Engineer: The target is a virion structural protein from Iapetusvirus.

Target sequence: MSTRKELDQLYSNVRSAVAERGWVPIEVRDPKNGANNFIYTVGLTTLKLPEVVLTGASALSQSSRYLKDFIDALVNGAPFELDVPFTFKVVDSRSDNHNRSSLRRCMLRTLTPESIKEKAYFAVNQKVCLPTHGLVQLILADDQNRLPTEKGYNATLVQPLI

Starting binder: LEEMKGKKISEIKDPRELSMVGVRLANRVADELGLFFQFGKLDPRGNFKALFRDSKGNTYWVTLNLRDYFTFREFADEVERELERKMRER

Predicted structure:
């Protein structure tokens, strides 16, 4: 298949999945540098929600679980406030039924159209489902509850700010 | 975390630490009541707001101001009292 045919099939598949499930995650992996990995949503704008991106080395491992749980809460009416830190509870499915979920301090950081152009963030949305309710980055705190925007953030936990 | 219940709220100066202690205590109260803590925040003025769910999908909001309490035990007790009241009203 040509590259154009492969892209057209991807866009068709994403459109169908959004129609069926309301939204889908798009995973972008950099095989040379995991710090460039990211995952973002397509379709949340149809639910009057901002589209969400999560970046960094762990974005494609545990973070897809965090993203899904967070989005499910938003869809079910959990309020959100942009650019204000909050704490969200995530259930670790690898744990026993009685294992404690983790509390994670996080923030929905607003993005500009200019900031997303550098690495094609939300590129599929531009072809499939234009975001009309905003774009945000979900940023997660480190093990000392510091966000990447805060002084003293553990820089070894790479989470590029868009 | 249980050791924090006896501390005065005024002993924590860092707003980030204060917020996390408050949220962790609220989460503990939820566990004790069989609820799921979903979301919480504490602003710099002491306003605490948290969302809890039960197994049936009902939601319960708790809004308190930490300035109304002397110790974290008093705060945690009020979170519990508010949740118990709201659950009874269902």
């Amino acid at each position: 298949m040509s590259t154009r045919k492969e892209l057209d099939q991807l866009y068709s598949n994403v459109r169908s999945a959004v129609a069926e499930r309301g939204w889908v995650p798009i995973e972008v992996r950099d095989p040379k540098n995991g710090a460039n990995n990211f995952i973002y949503t397509v379709g949340l704008t149809t639910l009057k929600l901002p589209e969400v991106v999560l970046t960094g080395a762990s974005a494609l491992s545990q973070s897809s679980r965090y993203l899904k749980d967070f989005i499910d809460a938003l869809v079910n009416g959990a309020p959100f406030e942009l650019d204000v830190p909050f704490t969200f509870k995530v259930v670790d499915s690898r744990s026993d039924n009685h294992n404690r979920s983790s509390l994670r301090r996080c923030m929905l950081r607003t993005l500009t159209p200019e900031s997303i152009k550098e690495k094609a963030y939300f590129a599929v949305n531009q072809k499939v489902c234009l975001p009309t309710h905003g774009l945000v980055q979900l940023i997660l705190a480190d093990d000392q509850n510091r966000l990447p925007t805060e002084k003293g953030y553990n820089a070894t936990l790479v989470q590029p700010l868009i | 975390l249980e050791e924090m219940k006896g501390k005065k709220i005024s002993e924590i100066k860092d707003p980030r630490e204060l917020s996390m202690v408050g949220v962790r205590l609220a989460n503990r109260v939820a566990d004790e009541l069989g609820l799921f803590f979903q979301f919480g925040k504490l602003d710099p003025r002491g306003n605490f707001k948290a969302l809890f769910r039960d197994s049936k999908g009902n939601t319960y909001w708790v809004t308190l101001n930490l300035r109304d309490y002397f110790t974290f035990r008093e705060f945690a007790d009020e979170v519990e009292r508010e949740l118990e009241r709201k659950m009874r009203e269902r």

Analyst: Every structure here, and every gain, loss or tie, is computed rather than measured.

Engineer: Binder F37, on the first strand, rests against target K89 and L103. Is F37A neutral for binding?

Analyst: No, it's predicted to be highly detrimental. No reliable bound arrangement emerges, suggesting that the ring provides hydrophobic support a methyl group cannot.

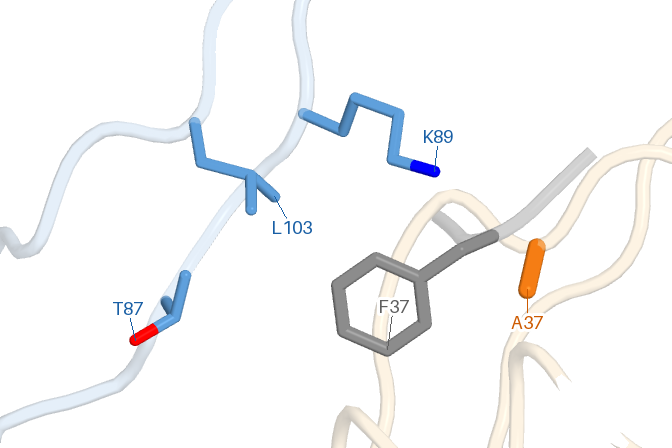
F37A near target T87, K89 and L103, with the old side chain gray, the new orange and target residues blue. Throughout, dashed lines are the polar contacts of just the one model drawn; the text goes by what most predictions agree on, which may be fewer bonds.

Engineer: Binder G22, in the second helix, has no stable contact, while K41, on the first strand, pairs with target E81 and touches F86. Do G22A and K41M together leave affinity intact?

Analyst: Predicted affinity actually increases, making this the incumbent. A22 still lacks a stable contact, while M41 trades the salt bridge for packing against target F80, E81, V84 and F86. Methionine may suit that largely nonpolar patch, and alanine may steady the helix, but their contributions can't be separated.

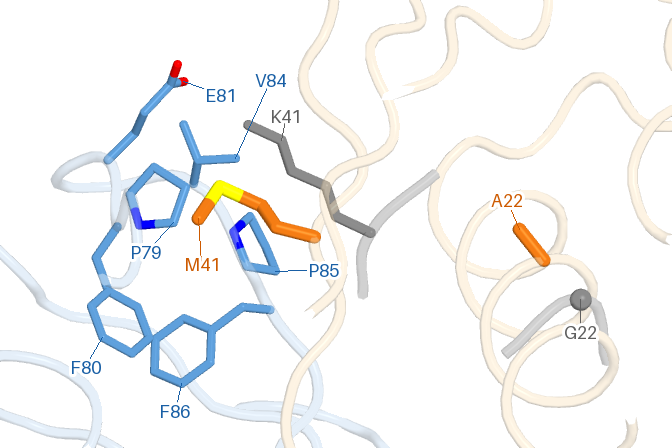
K41M and G22A, with target P79, F80, E81, V84, P85 and F86.

Engineer: Further along that strand, binder D43 sits near the like charge of target E81. Is D43E an upgrade?

Analyst: More of a predicted sidegrade, so it isn't kept. The longer acid still neighbors E81, presumably preserving any repulsion.

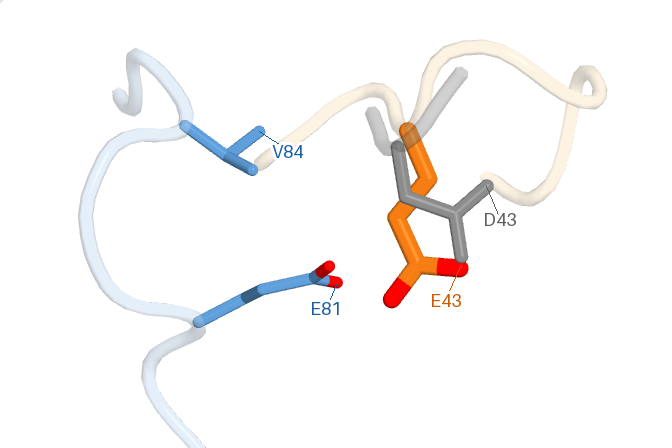
D43E beside target E81 and V84.

Engineer: Now D43H replaces that acid, alongside R53H on the binder's second strand, where arginine grazes target N76. Does this variant retain less affinity than the incumbent?

Analyst: No, about the same in the model, and the incumbent stays. H43 only brushes target E81 and V84, and H53 has no lasting contact. Removing the like charge brings no net benefit in this pairing.

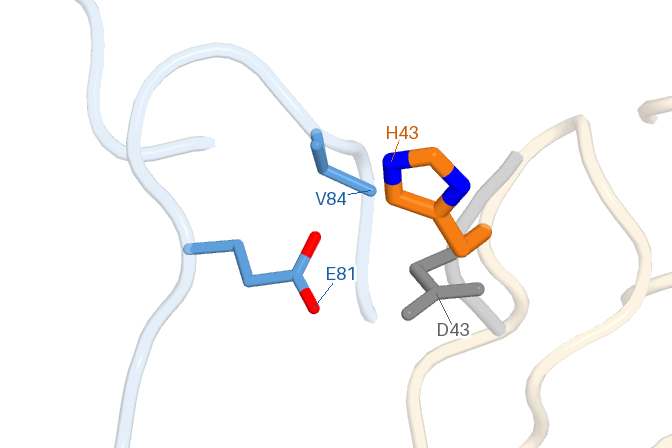
D43H beside target E81 and V84.

Engineer: Binder Q38, on the first strand, touches target F88 and hydrogen-bonds to K89's backbone through both its side chain and backbone. Is Q38N neutral?

Analyst: Yes, neutral as predicted, and not adopted. The shorter amide loses the side-chain contacts, but the bond between backbones survives and may matter more.

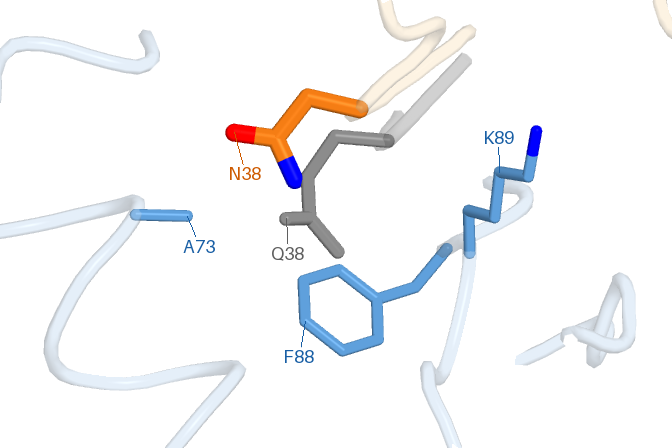
Q38N with target A73, F88 and K89.

Engineer: Next door, binder F39 lies against target P79, F80 and F86. Does F39G leave affinity intact?

Analyst: Computed affinity rises, and this becomes the incumbent. G39 only skims the target, but binder Q38 gains a hydrogen bond to target N76, and binder M20 regains an earlier contact with target R105. Perhaps losing the ring lets the binder settle more comfortably.

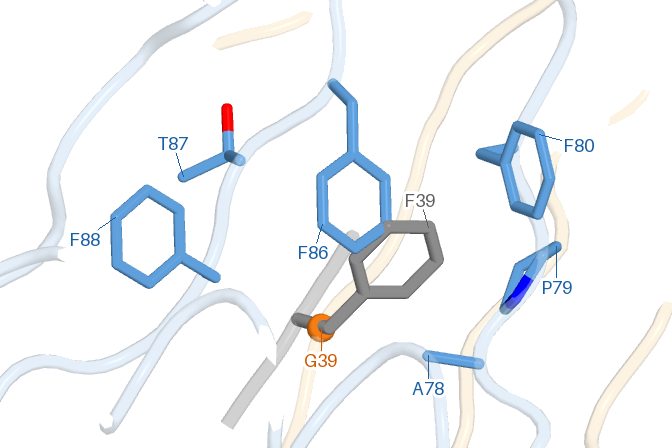
F39G with target A78, P79, F80, F86, T87 and F88.

Engineer: Binder N27, in the second helix, hydrogen-bonds to target K89 and touches L103. Is N27L an upgrade?

Analyst: No, a large predicted downgrade. Leucine leans on K89 but cannot accept a hydrogen bond, probably leaving the lysine short of a polar partner.

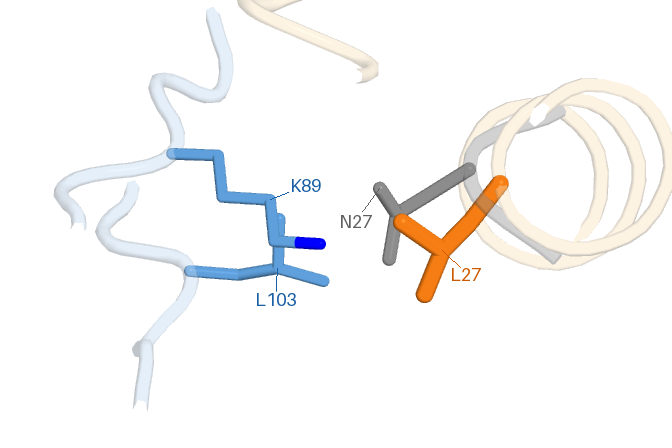
N27L with target K89 and L103.

Engineer: On the second strand, binder K49 touches target P79 and forms a salt bridge with E81. Does the K49E variant retain less affinity?

Analyst: Yes, far less in the prediction. The P79 contact remains, but the bridge is gone. Another acid near target E81 probably turns attraction into repulsion.

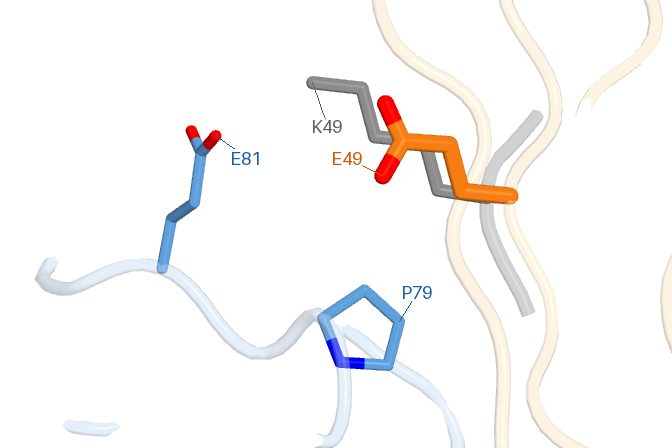
K49E with target P79 and E81.

Engineer: Back at binder N27, with its bond to target K89 and contact with L103, is N27I neutral?

Analyst: No, it's modelled as strongly detrimental. Isoleucine keeps the L103 contact but loses the hydrogen bond. Both hydrophobic replacements lack that bond, pointing to a need for the polar amide.

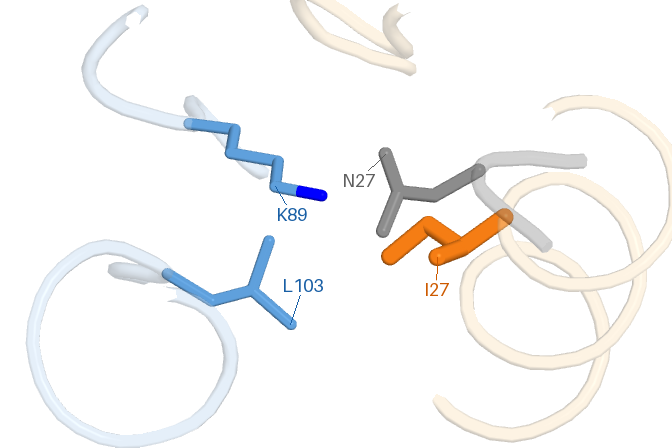
N27I with target K89 and L103.

Engineer: Binder R24, in the second helix, grazes target L103 and N145, while F37 rests on L103. Do R24Y and F37L together leave affinity intact?

Analyst: No, expected affinity drops sharply. Y24 merely brushes L103, and L37 makes only glancing contact with K89 and L103. Losing the ring at 37 would fit the alanine result, though R24Y could contribute.

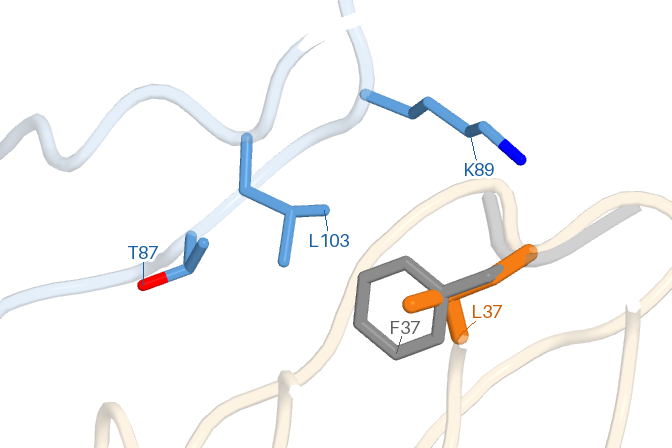
F37L with target T87, K89 and L103.

Engineer: Binder Q38 now touches target A73 and N76, hydrogen-bonding to the latter. Is Q38V an upgrade?

Analyst: No, a computed sidegrade, and the incumbent stands. Valine loses N76, keeps A73 and shows a backbone bond to target K89. As with asparagine, strand pairing seems to count for more than the side chain.

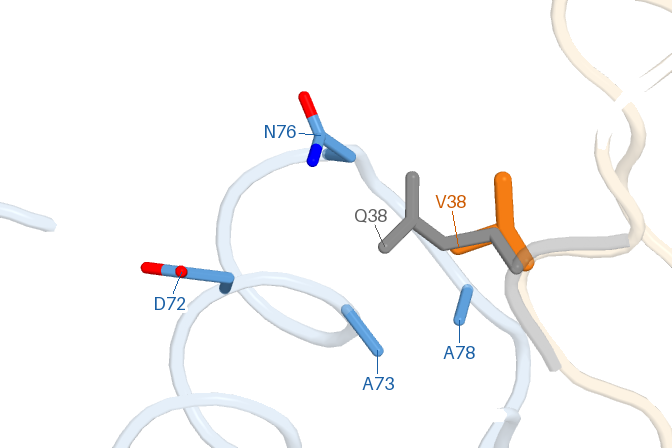
Q38V with target D72, A73, N76 and A78.

Engineer: Binder R16, in the second helix, lies against the positively charged target R105 and R146 and hydrogen-bonds to Q144's backbone. Does the R16S variant retain less affinity?

Analyst: No, predicted affinity is about the same, and the replacement isn't kept. Serine hardly reaches target R105 and E150. The lost contacts may be offset by relief from charge repulsion.

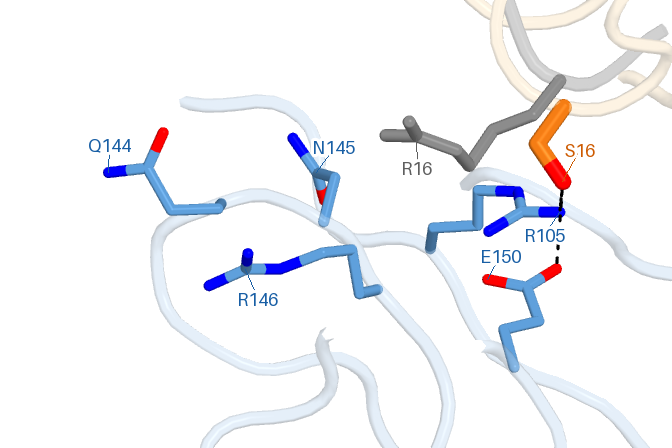
R16S with target R105, Q144, N145, R146 and E150.

Engineer: Binder N27 bonds to target K89, and G39 skims A78, P79 and F86 through F88. Is combining N27A with G39P neutral?

Analyst: No, it's predicted to be very detrimental, with no dependable model of the complex. Alanine cannot make the side-chain bond to K89, and proline may distort the pairing strand. Either could be responsible.

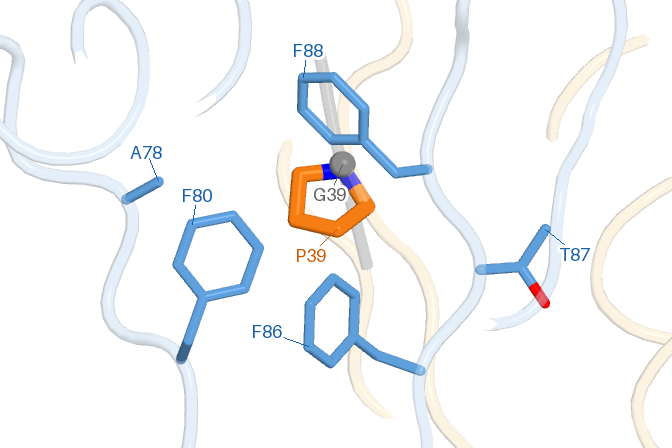
G39P with target A78, F80, F86, T87 and F88.

Engineer: On the third strand, binder W61 rests on target P79. Does W61H leave affinity intact?

Analyst: Modelled affinity increases, giving a new incumbent. Histidine hydrogen-bonds to the backbone of target G77. Binder P44 also gains contact with target V84, and binder R16 and R45 form salt bridges with target E150 and E81, respectively. A smaller polar ring may better suit this loop's available backbone.

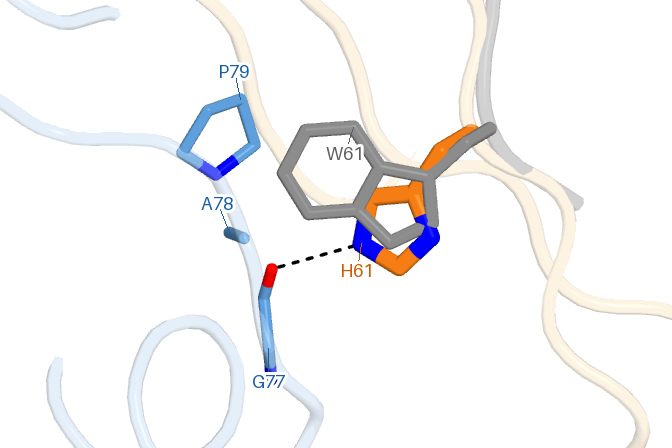
W61H with target G77, A78 and P79.

Engineer: Binder M41 nestles against target F80, E81 and F86. Is M41Y an upgrade?

Analyst: It's a predicted sidegrade, so methionine stays. Tyrosine also reaches target P79 and V84, suggesting that the patch accommodates a ring without rewarding the extra coverage.

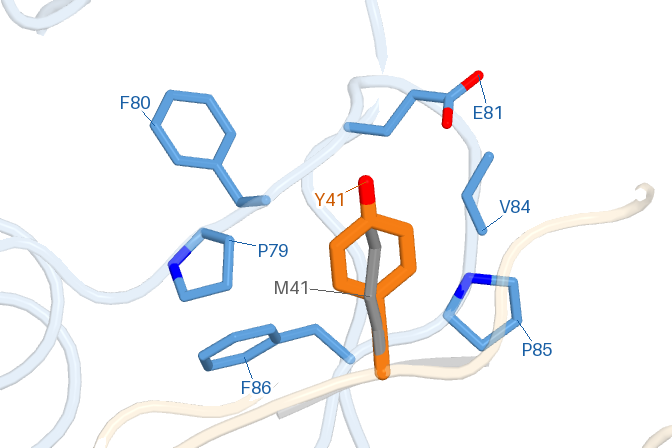
M41Y with target P79, F80, E81, V84, P85 and F86.

Engineer: Binder G40, on the first strand, shares a backbone hydrogen bond with target T87. Does the G40T variant retain less affinity?

Analyst: Yes, much less by prediction. That bond persists, while binder R16 loses its contacts with target R105 and E150. Since R16 tolerated serine earlier, the contacts don't readily explain the loss. A branched side chain may crowd the site or strain the backbone.

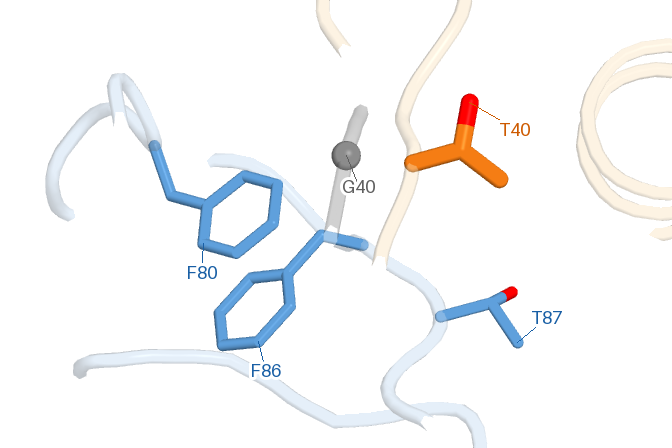
G40T with target F80, F86 and T87.

Engineer: Binder L51, on the second strand, sits against target N76 and A78. Is L51R neutral?

Analyst: No, it's predicted to be detrimental. Arginine keeps those contacts, touches target G77 and bonds to N76's backbone, but binder Q38 and P44 lose contacts. The long, charged side chain may disturb its neighbors and be costly to bury.

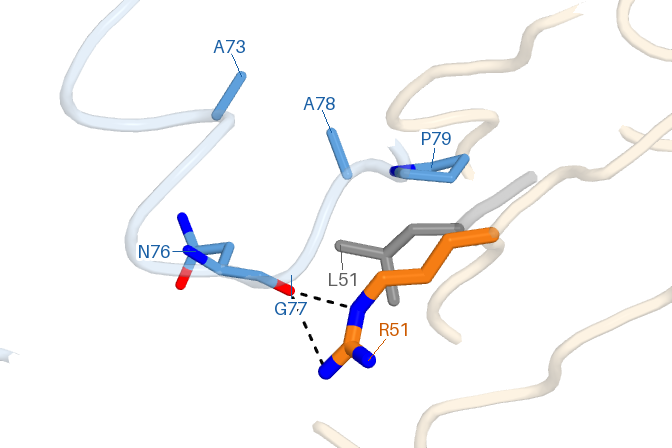
L51R with target A73, N76, G77, A78 and P79.

Engineer: Which design is best overall?

Analyst: The one carrying G22A, F39G, K41M and W61H. It is predicted to bind far better than the start, with a confidently modelled interface.

Final binder: LEEMKGKKISEIKDPRELSMVAVRLANRVADELGLFFQGGMLDPRGNFKALFRDSKGNTYHVTLNLRDYFTFREFADEVERELERKMRER

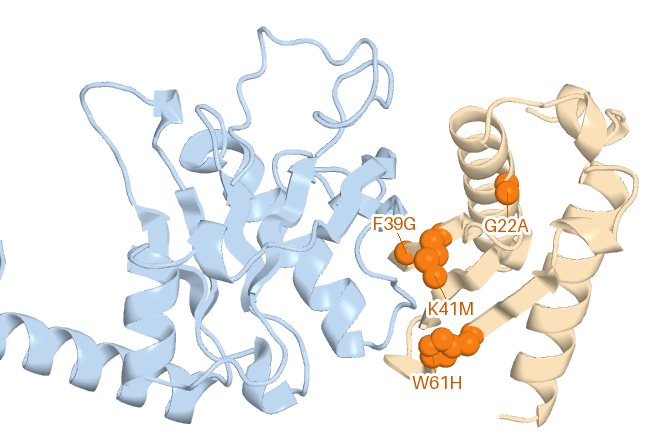
The final complex, target pale blue and binder pale orange, with side chains that differ from the start as orange spheres.

Engineer: What does this target want from a binder?

Analyst: The predictions favor a strand paired with the target's, through backbone bonds from binder 38 to K89 and binder 40 to T87. On that binder strand, they favor phenylalanine at 37 against target L103, glycine at 39 and 40, and methionine or tyrosine at 41 against target F80 and F86.

Around it, they favor binder N27 bonding to target K89, a positive residue at 49 near target E81, leucine at 51 against target A78, and histidine at 61 reaching target G77's backbone. Binder positions 16, 38, 43 and 53 tolerate the replacements tried.

They argue against shrinking binder F37, making 27 hydrophobic, or placing threonine at 40, an acid at 49 or arginine at 51. Extra contacts alone don't reliably raise predicted affinity.